Designing an antibody against a bacterial DUF3330 domain-containing protein

The target, a DUF3330 domain-containing protein: MTPRYAILTCPVCWNEIELDDKTITYNFKEYIFTFCSQECYNKFNEEPNYYIEIMLSSINHKCSCGGNCCCNE

The starting antibody Fv, numbered sequentially along each chain: VH: QVQLVESGPEMRKPGESLKISCKTSGYSSTYHFIAWVRQLPGKGLQWMGIIYLRSSEARYHPSVQGHVTMSTDSSLTTAYLQWSSLKASDTGIYYCARAGLYELQTLILDSWGQGTLVTVSS VL: DIQLTQSPDSLAVSLGERATINCKSSQSLLLRSTQRNYLAWYQHKSGQPPKLLFFWASTRASGVSDRFSGSGSGTDFTLTIDNLQAEDVALYYCQHLKGSPRNFGQGTKLEIK

Folding the sequences together gives this model.
Amino acid sequence: MTPRYAILTCPVCWNEIELDDKTITYNFKEYIFTFCSQECYNKFNEEPNYYIEIMLSSINHKCSCGGNCCCNE
Amino acid sequence: QVQLVESGPEMRKPGESLKISCKTSGYSSTYHFIAWVRQLPGKGLQWMGIIYLRSSEARYHPSVQGHVTMSTDSSLTTAYLQWSSLKASDTGIYYCARAGLYELQTLILDSWGQGTLVTVSS
Amino acid sequence: DIQLTQSPDSLAVSLGERATINCKSSQSLLLRSTQRNYLAWYQHKSGQPPKLLFFWASTRASGVSDRFSGSGSGTDFTLTIDNLQAEDVALYYCQHLKGSPRNFGQGTKLEIK
């Protein structure tokens, strides 16, 4: 079973998420989307693919340059 | 690597409009967030807000909400910062910066433009 | 809104010595679920764009000299520059990355004594 990866920035408000047992989540492929509020989750559900694209397109995929992080590439 | 090239210096009078630009290149097939950060005379860096480059959806610092507009062009490679009515207090240097989502946790400003000097005086 | 206060506003340090810049946050920047402090440091040299030095308080950005280090947790953070060089003359800013607005500190001017 491949583990899912939590995205800890809300796709609607773009604020950072502090995970707890009340955090609203949405599973998509290998990702777990998280939301800062019911209001943000409700807005997400109006156009899920739009918000999913925002977050997935912004992911920095590189962090493997010899002990220095290449996170700006 | 992402490069951000801002438009050249601008001189205006109070009440005039202005639109400055930030053109992205490098990872041109990748859509990302662009933040605007300004430096007013005698002040430090001030966050203005952030826009998703592919669309006009933006989040503004309360101090500039309603005074500036962030937008993008149809090619989705250029971010704009626009005033409909400039004030003398808008004089300063305006930077754009690219933000990426690091380790699925945080948007981080990792590349900056060279800045646009905006001078507003009568 | 989270506010950041840097100290000192300016300092002068001799070449080869250590410079220490502090940043204090009005609220904790530690996220318990990640155990990371959501704070970044920037260097801003005259006539150049700002440059990212650190994120998550202590994670070095690409291309940043190992003479620089970031430390601290919660509300108190420190940028340290060892073996100070002439090219380190700049303004230094902290920025929080926890929510909105993502305010900067007021800046610290570093000069050679």

Every structure and binding effect described here is predicted by computation, not measured.

How does predicted affinity change with heavy Ile50→Met + heavy Asp110→Ser? It holds steady. In CDR-H2, methionine lies against the target's Trp14 as isoleucine does, so either hydrophobic side chain seems to serve. In CDR-H3, serine gives up only a marginal contact with target Asn60. The starting design remains the current lead.

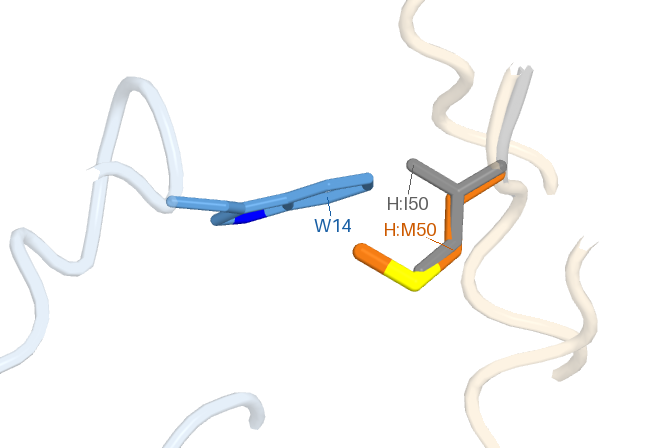
Heavy Ile50→Met beside target Trp14, with the old side chain gray, the new one orange and target residues blue. Throughout, dashed lines are the polar contacts of just the one model drawn; some don't hold up in repeat predictions, and the text doesn't count them.

Heavy Asp110→Asn + light Ser33→Trp: good idea or bad idea for binding? Neither, really, as predicted binding stays about level. Asparagine finds a hydrogen bond to target Glu73. In CDR-L1, tryptophan still touches target Leu19 but loses serine's hydrogen bonds to that residue's backbone and to the Glu18 side chain. Gains and losses may cancel, and neither replacement is kept.

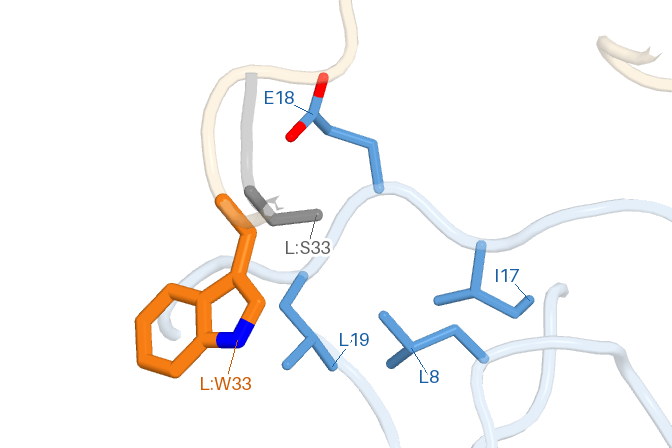
Light Ser33→Trp near target Glu18 and Leu19.

Is heavy Tyr102→His + heavy Leu104→Ile an improvement over the current lead? No, it is a large predicted step backward. In the lead's CDR-H3, Tyr102 rests on and hydrogen-bonds to target Asn60, while Leu104 nestles among target Tyr5, Ile7, Tyr31 and Ile59. The candidate cannot be placed reliably on the target, so we cannot tell which replacement does the harm.

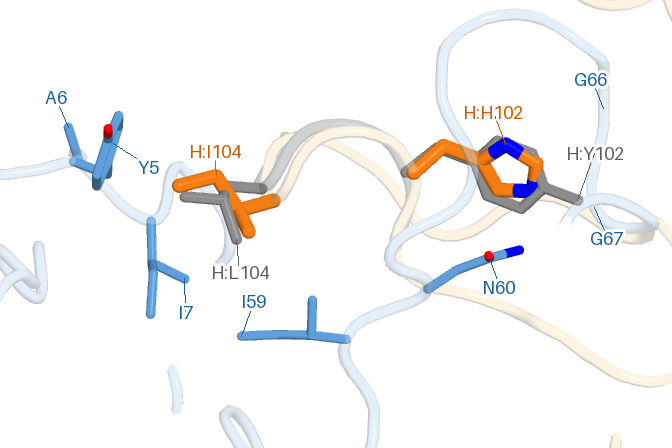
Heavy Tyr102→His + heavy Leu104→Ile with target Tyr5, Ile7, Ile59 and Asn60.

What does heavy Tyr102→Asn + light Phe55→Arg do to affinity? It reduces predicted affinity sharply, again leaving no trustworthy bound structure. Asparagine lacks the broad ring that covers target Asn60. Light Phe55 has no consistent contact with the target, but a charge at this framework position could disturb the antibody itself. The lead stays.

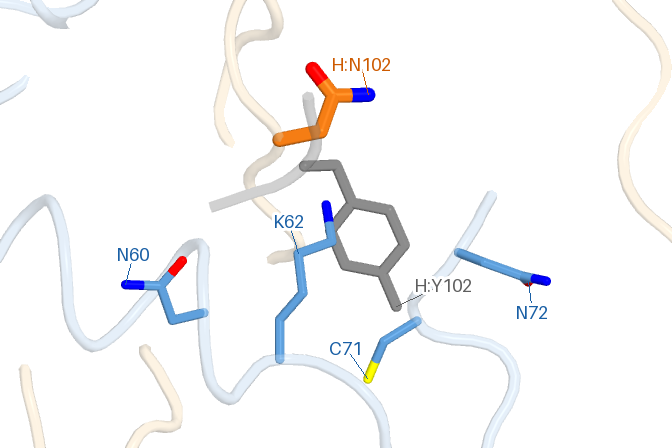
Heavy Tyr102→Asn near target Asn60.

What change in predicted affinity follows heavy Glu57→Asp + light Leu31→Val? It rises greatly. Both side chains shorten yet keep their partners: aspartate touches target Trp14 and hydrogen-bonds to Tyr50, and valine touches target Glu18. Elsewhere, light Lys98 gains a salt bridge to target Glu18, and heavy Leu107 a backbone hydrogen bond to Glu16. Perhaps the shorter residues let the loops settle more closely. This candidate becomes the current lead.

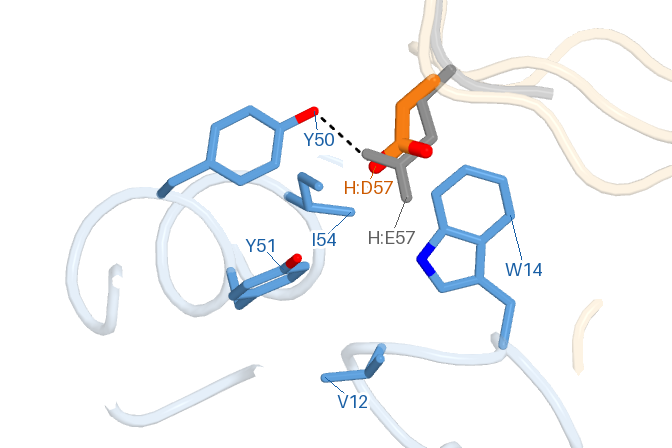
Heavy Glu57→Asp with target Trp14 and Tyr50.

Is light Val31→Asn + light Arg102→Lys a good idea or a bad one? A good one, as predicted affinity rises. Asparagine keeps the contact with target Glu18 and adds a hydrogen bond to the Ile17 backbone, which valine's side chain cannot make. In CDR-L3, lysine preserves the salt bridge to target Glu16 but drops arginine's bond to the Trp14 backbone. The new bond is a plausible contributor, and both replacements carry forward.

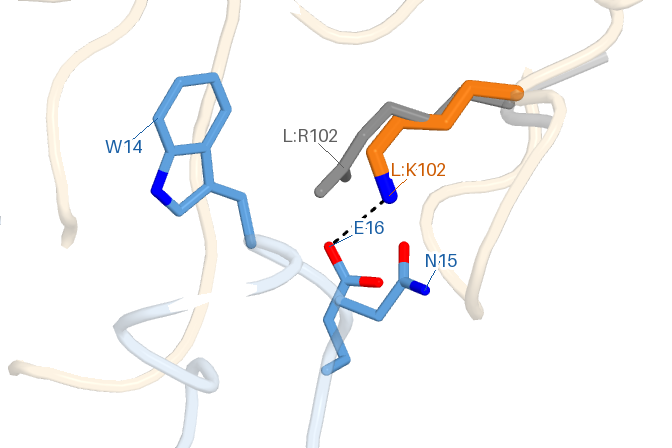
Light Arg102→Lys with target Trp14, Asn15 and Glu16.

Does heavy Ile50→His + heavy Asp57→Leu improve on the current lead? No, it is predicted to be far weaker, with no dependable bound arrangement. Both original residues flank target Trp14. Histidine brings polarity to a hydrophobic contact, and leucine cannot supply aspartate's hydrogen bond to target Tyr50. Either could be responsible, and both are dropped.

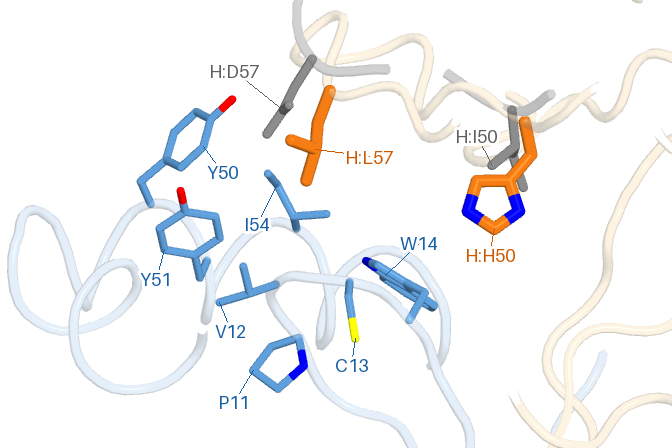
Heavy Ile50→His + heavy Asp57→Leu around target Trp14 and Tyr50.

A basic question: what does heavy Gly100→Leu + light Thr34→Asp do to affinity? It lowers it, in the prediction. Leucine reaches target Ser58 and Asn60, where glycine only grazes Ser58, and aspartate comes against target Leu8. Neighboring heavy Leu101 loses its packing with target Ser58. The added contacts set a greasy group against polar residues and a charge against a greasy one, which may explain the cost. The lead is unchanged.

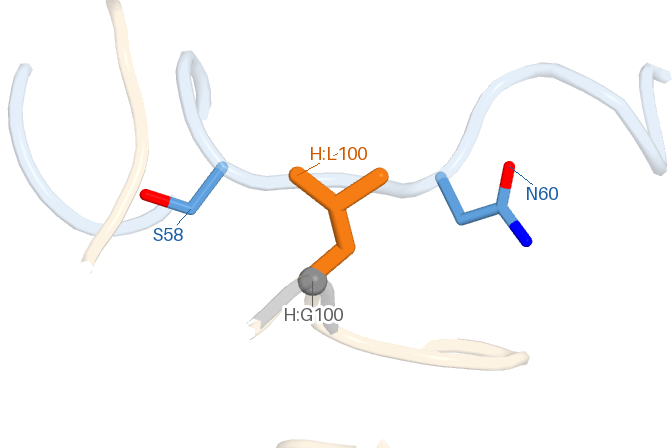
Heavy Gly100→Leu beside target Ser58 and Asn60.

How does predicted affinity respond to heavy Tyr31→Arg + heavy Tyr52→Gln? It falls steeply. In CDR-H1, arginine keeps the contact with target Ser57 and adds a salt bridge to Glu53 and a backbone hydrogen bond to Ser58. Glutamine still touches target Trp14 and Ile54 but loses tyrosine's bond to Ser57. Two aromatic rings are gone, though the contacts do not account for so large a fall. Neither replacement stays.

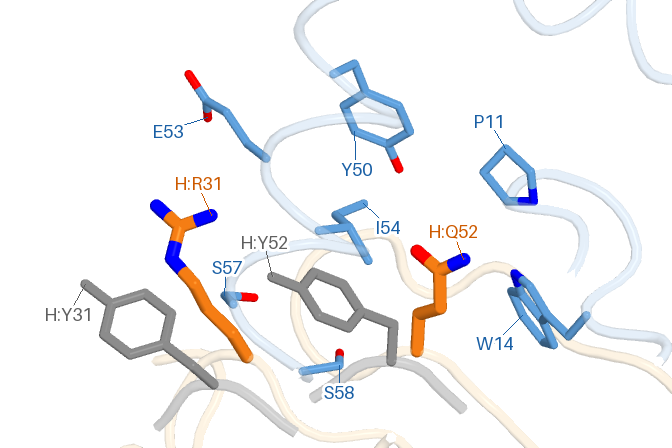
Heavy Tyr31→Arg + heavy Tyr52→Gln with target Trp14, Glu53, Ile54 and Ser57.

And heavy Tyr31→Ile + heavy Asp57→Ser, good idea or bad? Bad, with a large drop in predicted binding. Isoleucine loses tyrosine's contact with target Ser57. Serine still touches target Trp14 but no longer hydrogen-bonds to Tyr50. Each of these positions has now featured in two steep losses, suggesting that the ring and the acid are worth keeping, as the lead does.

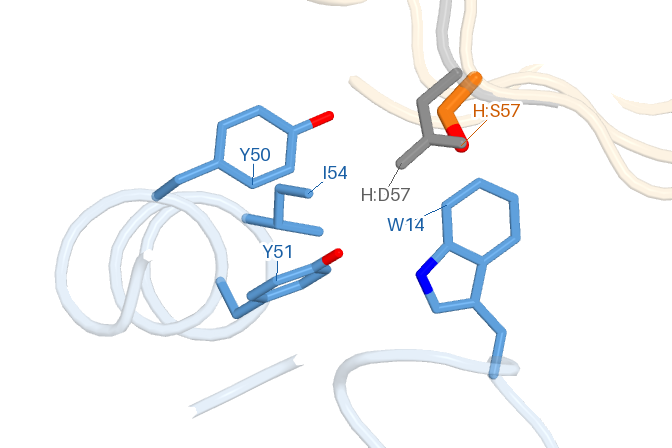
Heavy Asp57→Ser near target Trp14 and Tyr50.

Is heavy Phe33→Thr + heavy Tyr102→Ser an improvement? No, it is a major predicted setback, and its position on the target is uncertain. In the lead, Phe33 spans target Trp14, Ile54 and Ser58, and Tyr102 covers Asn60. Small hydroxyl-bearing side chains probably cannot fill either space, so both rings stay.

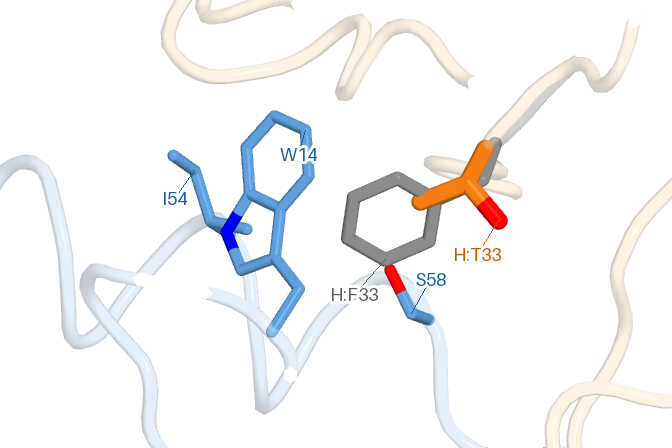
Heavy Phe33→Thr, laid onto the earlier design's pose, with target Trp14, Ile54 and Ser58.

What does heavy Phe33→Val + heavy Ala58→Ser do to affinity? It cuts predicted affinity heavily. Valine loses target Trp14 and only brushes Ile54 and Ser58, while serine, like alanine, scarcely reaches Trp14. Heavy Asp57 also loses its bond to target Tyr50. Position 33 appears to need size as well as hydrophobicity, and the candidate is set aside.

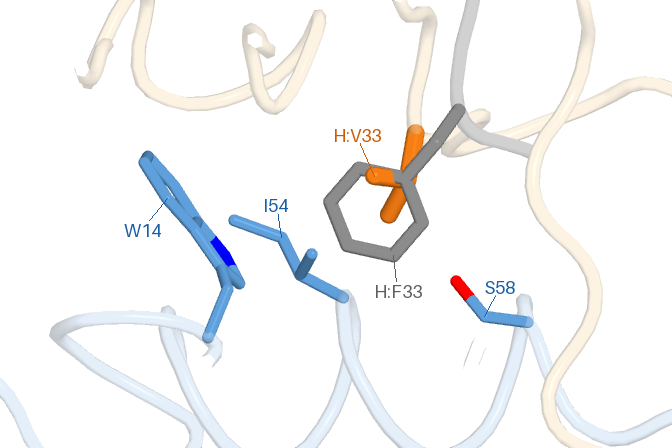
Heavy Phe33→Val facing target Trp14, Ile54 and Ser58.

Where does predicted affinity go with heavy Leu104→Glu + light Asn31→Tyr? It falls a long way. Glutamate keeps the backbone hydrogen bond to target Leu8 but loses target Tyr31 and puts a charge between Ile7 and Ile59, probably a costly place for one. The new tyrosine spreads over target Glu16, Ile17 and Glu18, but forfeits the bond to the Ile17 backbone. The lead stands.

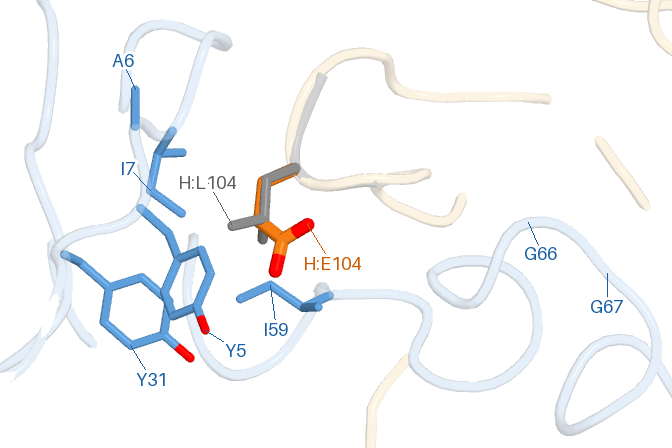
Heavy Leu104→Glu among target Tyr5, Ile7, Tyr31 and Ile59.

Heavy Thr30→Ser + heavy Gly100→Thr: a good idea for binding, or a bad one? Good, since predicted affinity rises. Serine makes only a glancing contact with target Ser57. The new threonine both packs against and hydrogen-bonds to target Asn60, and heavy Asp110 now bonds to it too. This small polar network, which the earlier leucine could not join, is the likelier source of the gain. The candidate becomes the current lead.

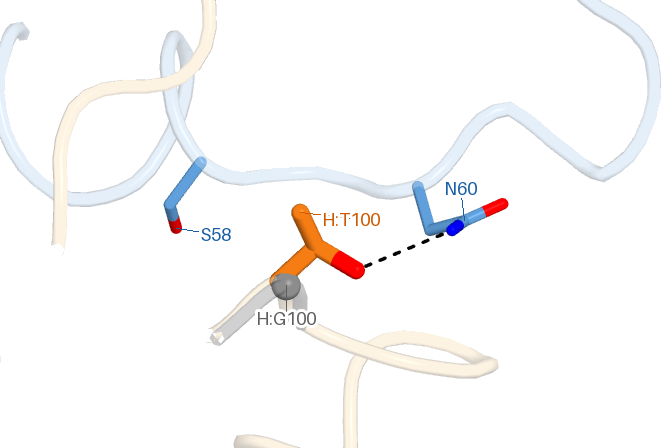
Heavy Gly100→Thr beside target Ser58 and Asn60.

Does heavy His32→Tyr + light Ser33→Leu beat the current lead? No, it is a predicted step backward. Tyrosine loses histidine's faint contact with target Ser57. Leucine touches target Leu8 and Leu19 but gives up the bond to the Leu19 backbone, and light Arg32 loses its backbone bond to target Glu18. Those losses may matter, though tryptophan earlier shed the Leu19 bond without a net cost. Neither replacement is kept.

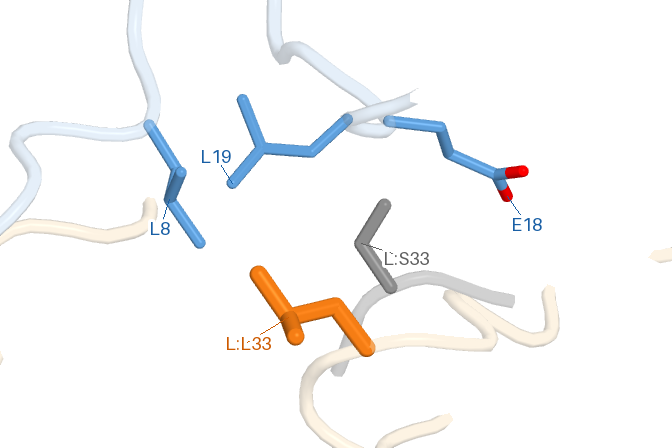
Light Ser33→Leu with target Leu8, Glu18 and Leu19.

What does heavy Arg59→Ile + light Ser33→Asp do to affinity? It greatly reduces predicted affinity. Isoleucine touches target Cys13 and Trp14 and removes a positive charge near Lys43, but loses arginine's hydrogen bond to the Val12 backbone. Aspartate keeps serine's contacts with target Leu19, while bringing a negative charge near Glu18. The lost bond or the added charge could explain the result, and the lead stays.

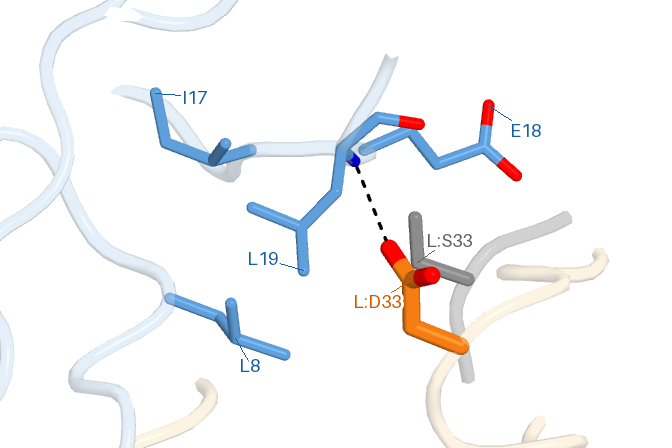
Light Ser33→Asp near target Glu18 and Leu19.

How does heavy Thr100→Asn + light Ser100→Asn change predicted affinity? It falls sharply. The heavy asparagine hardly reaches target Asn60, and the bonds to it from both position 100 and heavy Asp110 disappear. The light asparagine adds hydrogen bonds at target Trp14 and Asn15, apparently without compensating. Polarity alone seems insufficient at heavy 100, and both replacements are dropped.

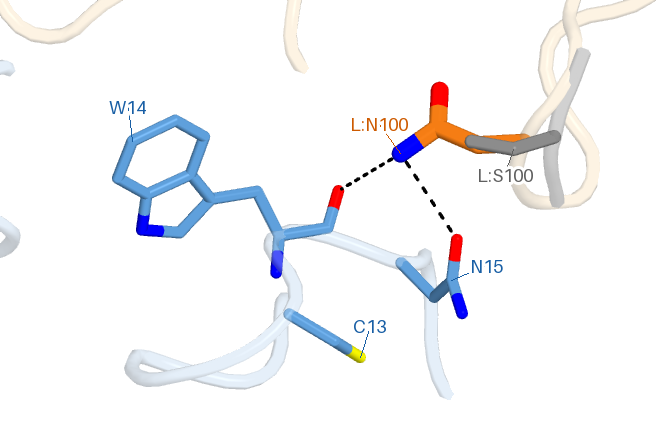
Light Ser100→Asn with target Trp14 and Asn15.

Heavy Tyr52→Glu + light Tyr38→Arg: good idea or bad? Neither, as predicted binding holds steady. Glutamate still touches target Trp14 and Ile54, though heavy Ser55 and Asp57 lose their bonds to target Tyr50. Arginine keeps the contact with target Glu16 and adds a salt bridge to Glu18, which may offset that loss. In this pairing the ring at heavy 52 is dispensable, but the lead does not change.

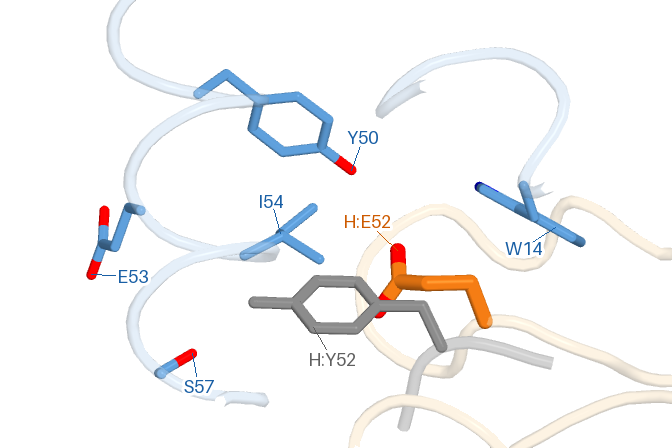
Heavy Tyr52→Glu with target Trp14, Tyr50 and Ile54.

The best design carries heavy Thr30→Ser + heavy Glu57→Asp + heavy Gly100→Thr + light Leu31→Asn + light Arg102→Lys. It is predicted to bind far better than the start, with a confidently modelled interface.

Its sequence: VH: QVQLVESGPEMRKPGESLKISCKTSGYSSSYHFIAWVRQLPGKGLQWMGIIYLRSSDARYHPSVQGHVTMSTDSSLTTAYLQWSSLKASDTGIYYCARATLYELQTLILDSWGQGTLVTVSS VL: DIQLTQSPDSLAVSLGERATINCKSSQSLLNRSTQRNYLAWYQHKSGQPPKLLFFWASTRASGVSDRFSGSGSGTDFTLTIDNLQAEDVALYYCQHLKGSPKNFGQGTKLEIK

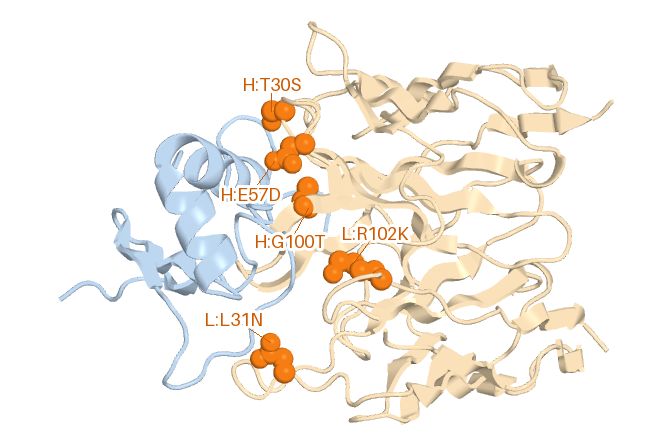
The final complex, with the target pale blue, the binder pale orange and side chains that differ from the start as orange spheres.

So what does this target want from a binder? Every candidate pairs two replacements, so the preferences are inferred. Around target Trp14 and Ile54, the predictions favor a large aromatic at heavy 33 and a hydrophobic residue at heavy 50. They also favor a short acid at heavy 57 facing target Tyr50, arginine at heavy 59 reaching the Val12 backbone, and tyrosine at heavy 31 near Ser57. Target Asn60 is best served by heavy Thr100, Tyr102 and Asp110, and the hydrophobic patch around Ile7 and Ile59 by heavy Leu104.

Along target Glu16 to Leu19, the predictions favor small hydrogen-bonding side chains at light 31 and 33, with positive charges such as light Arg32, Lys98 and Lys102 meeting the glutamates. They argue against shrinking heavy Phe33 or Tyr102, putting a charge at heavy 104, or adding contacts without matching the chemistry of the surface they touch.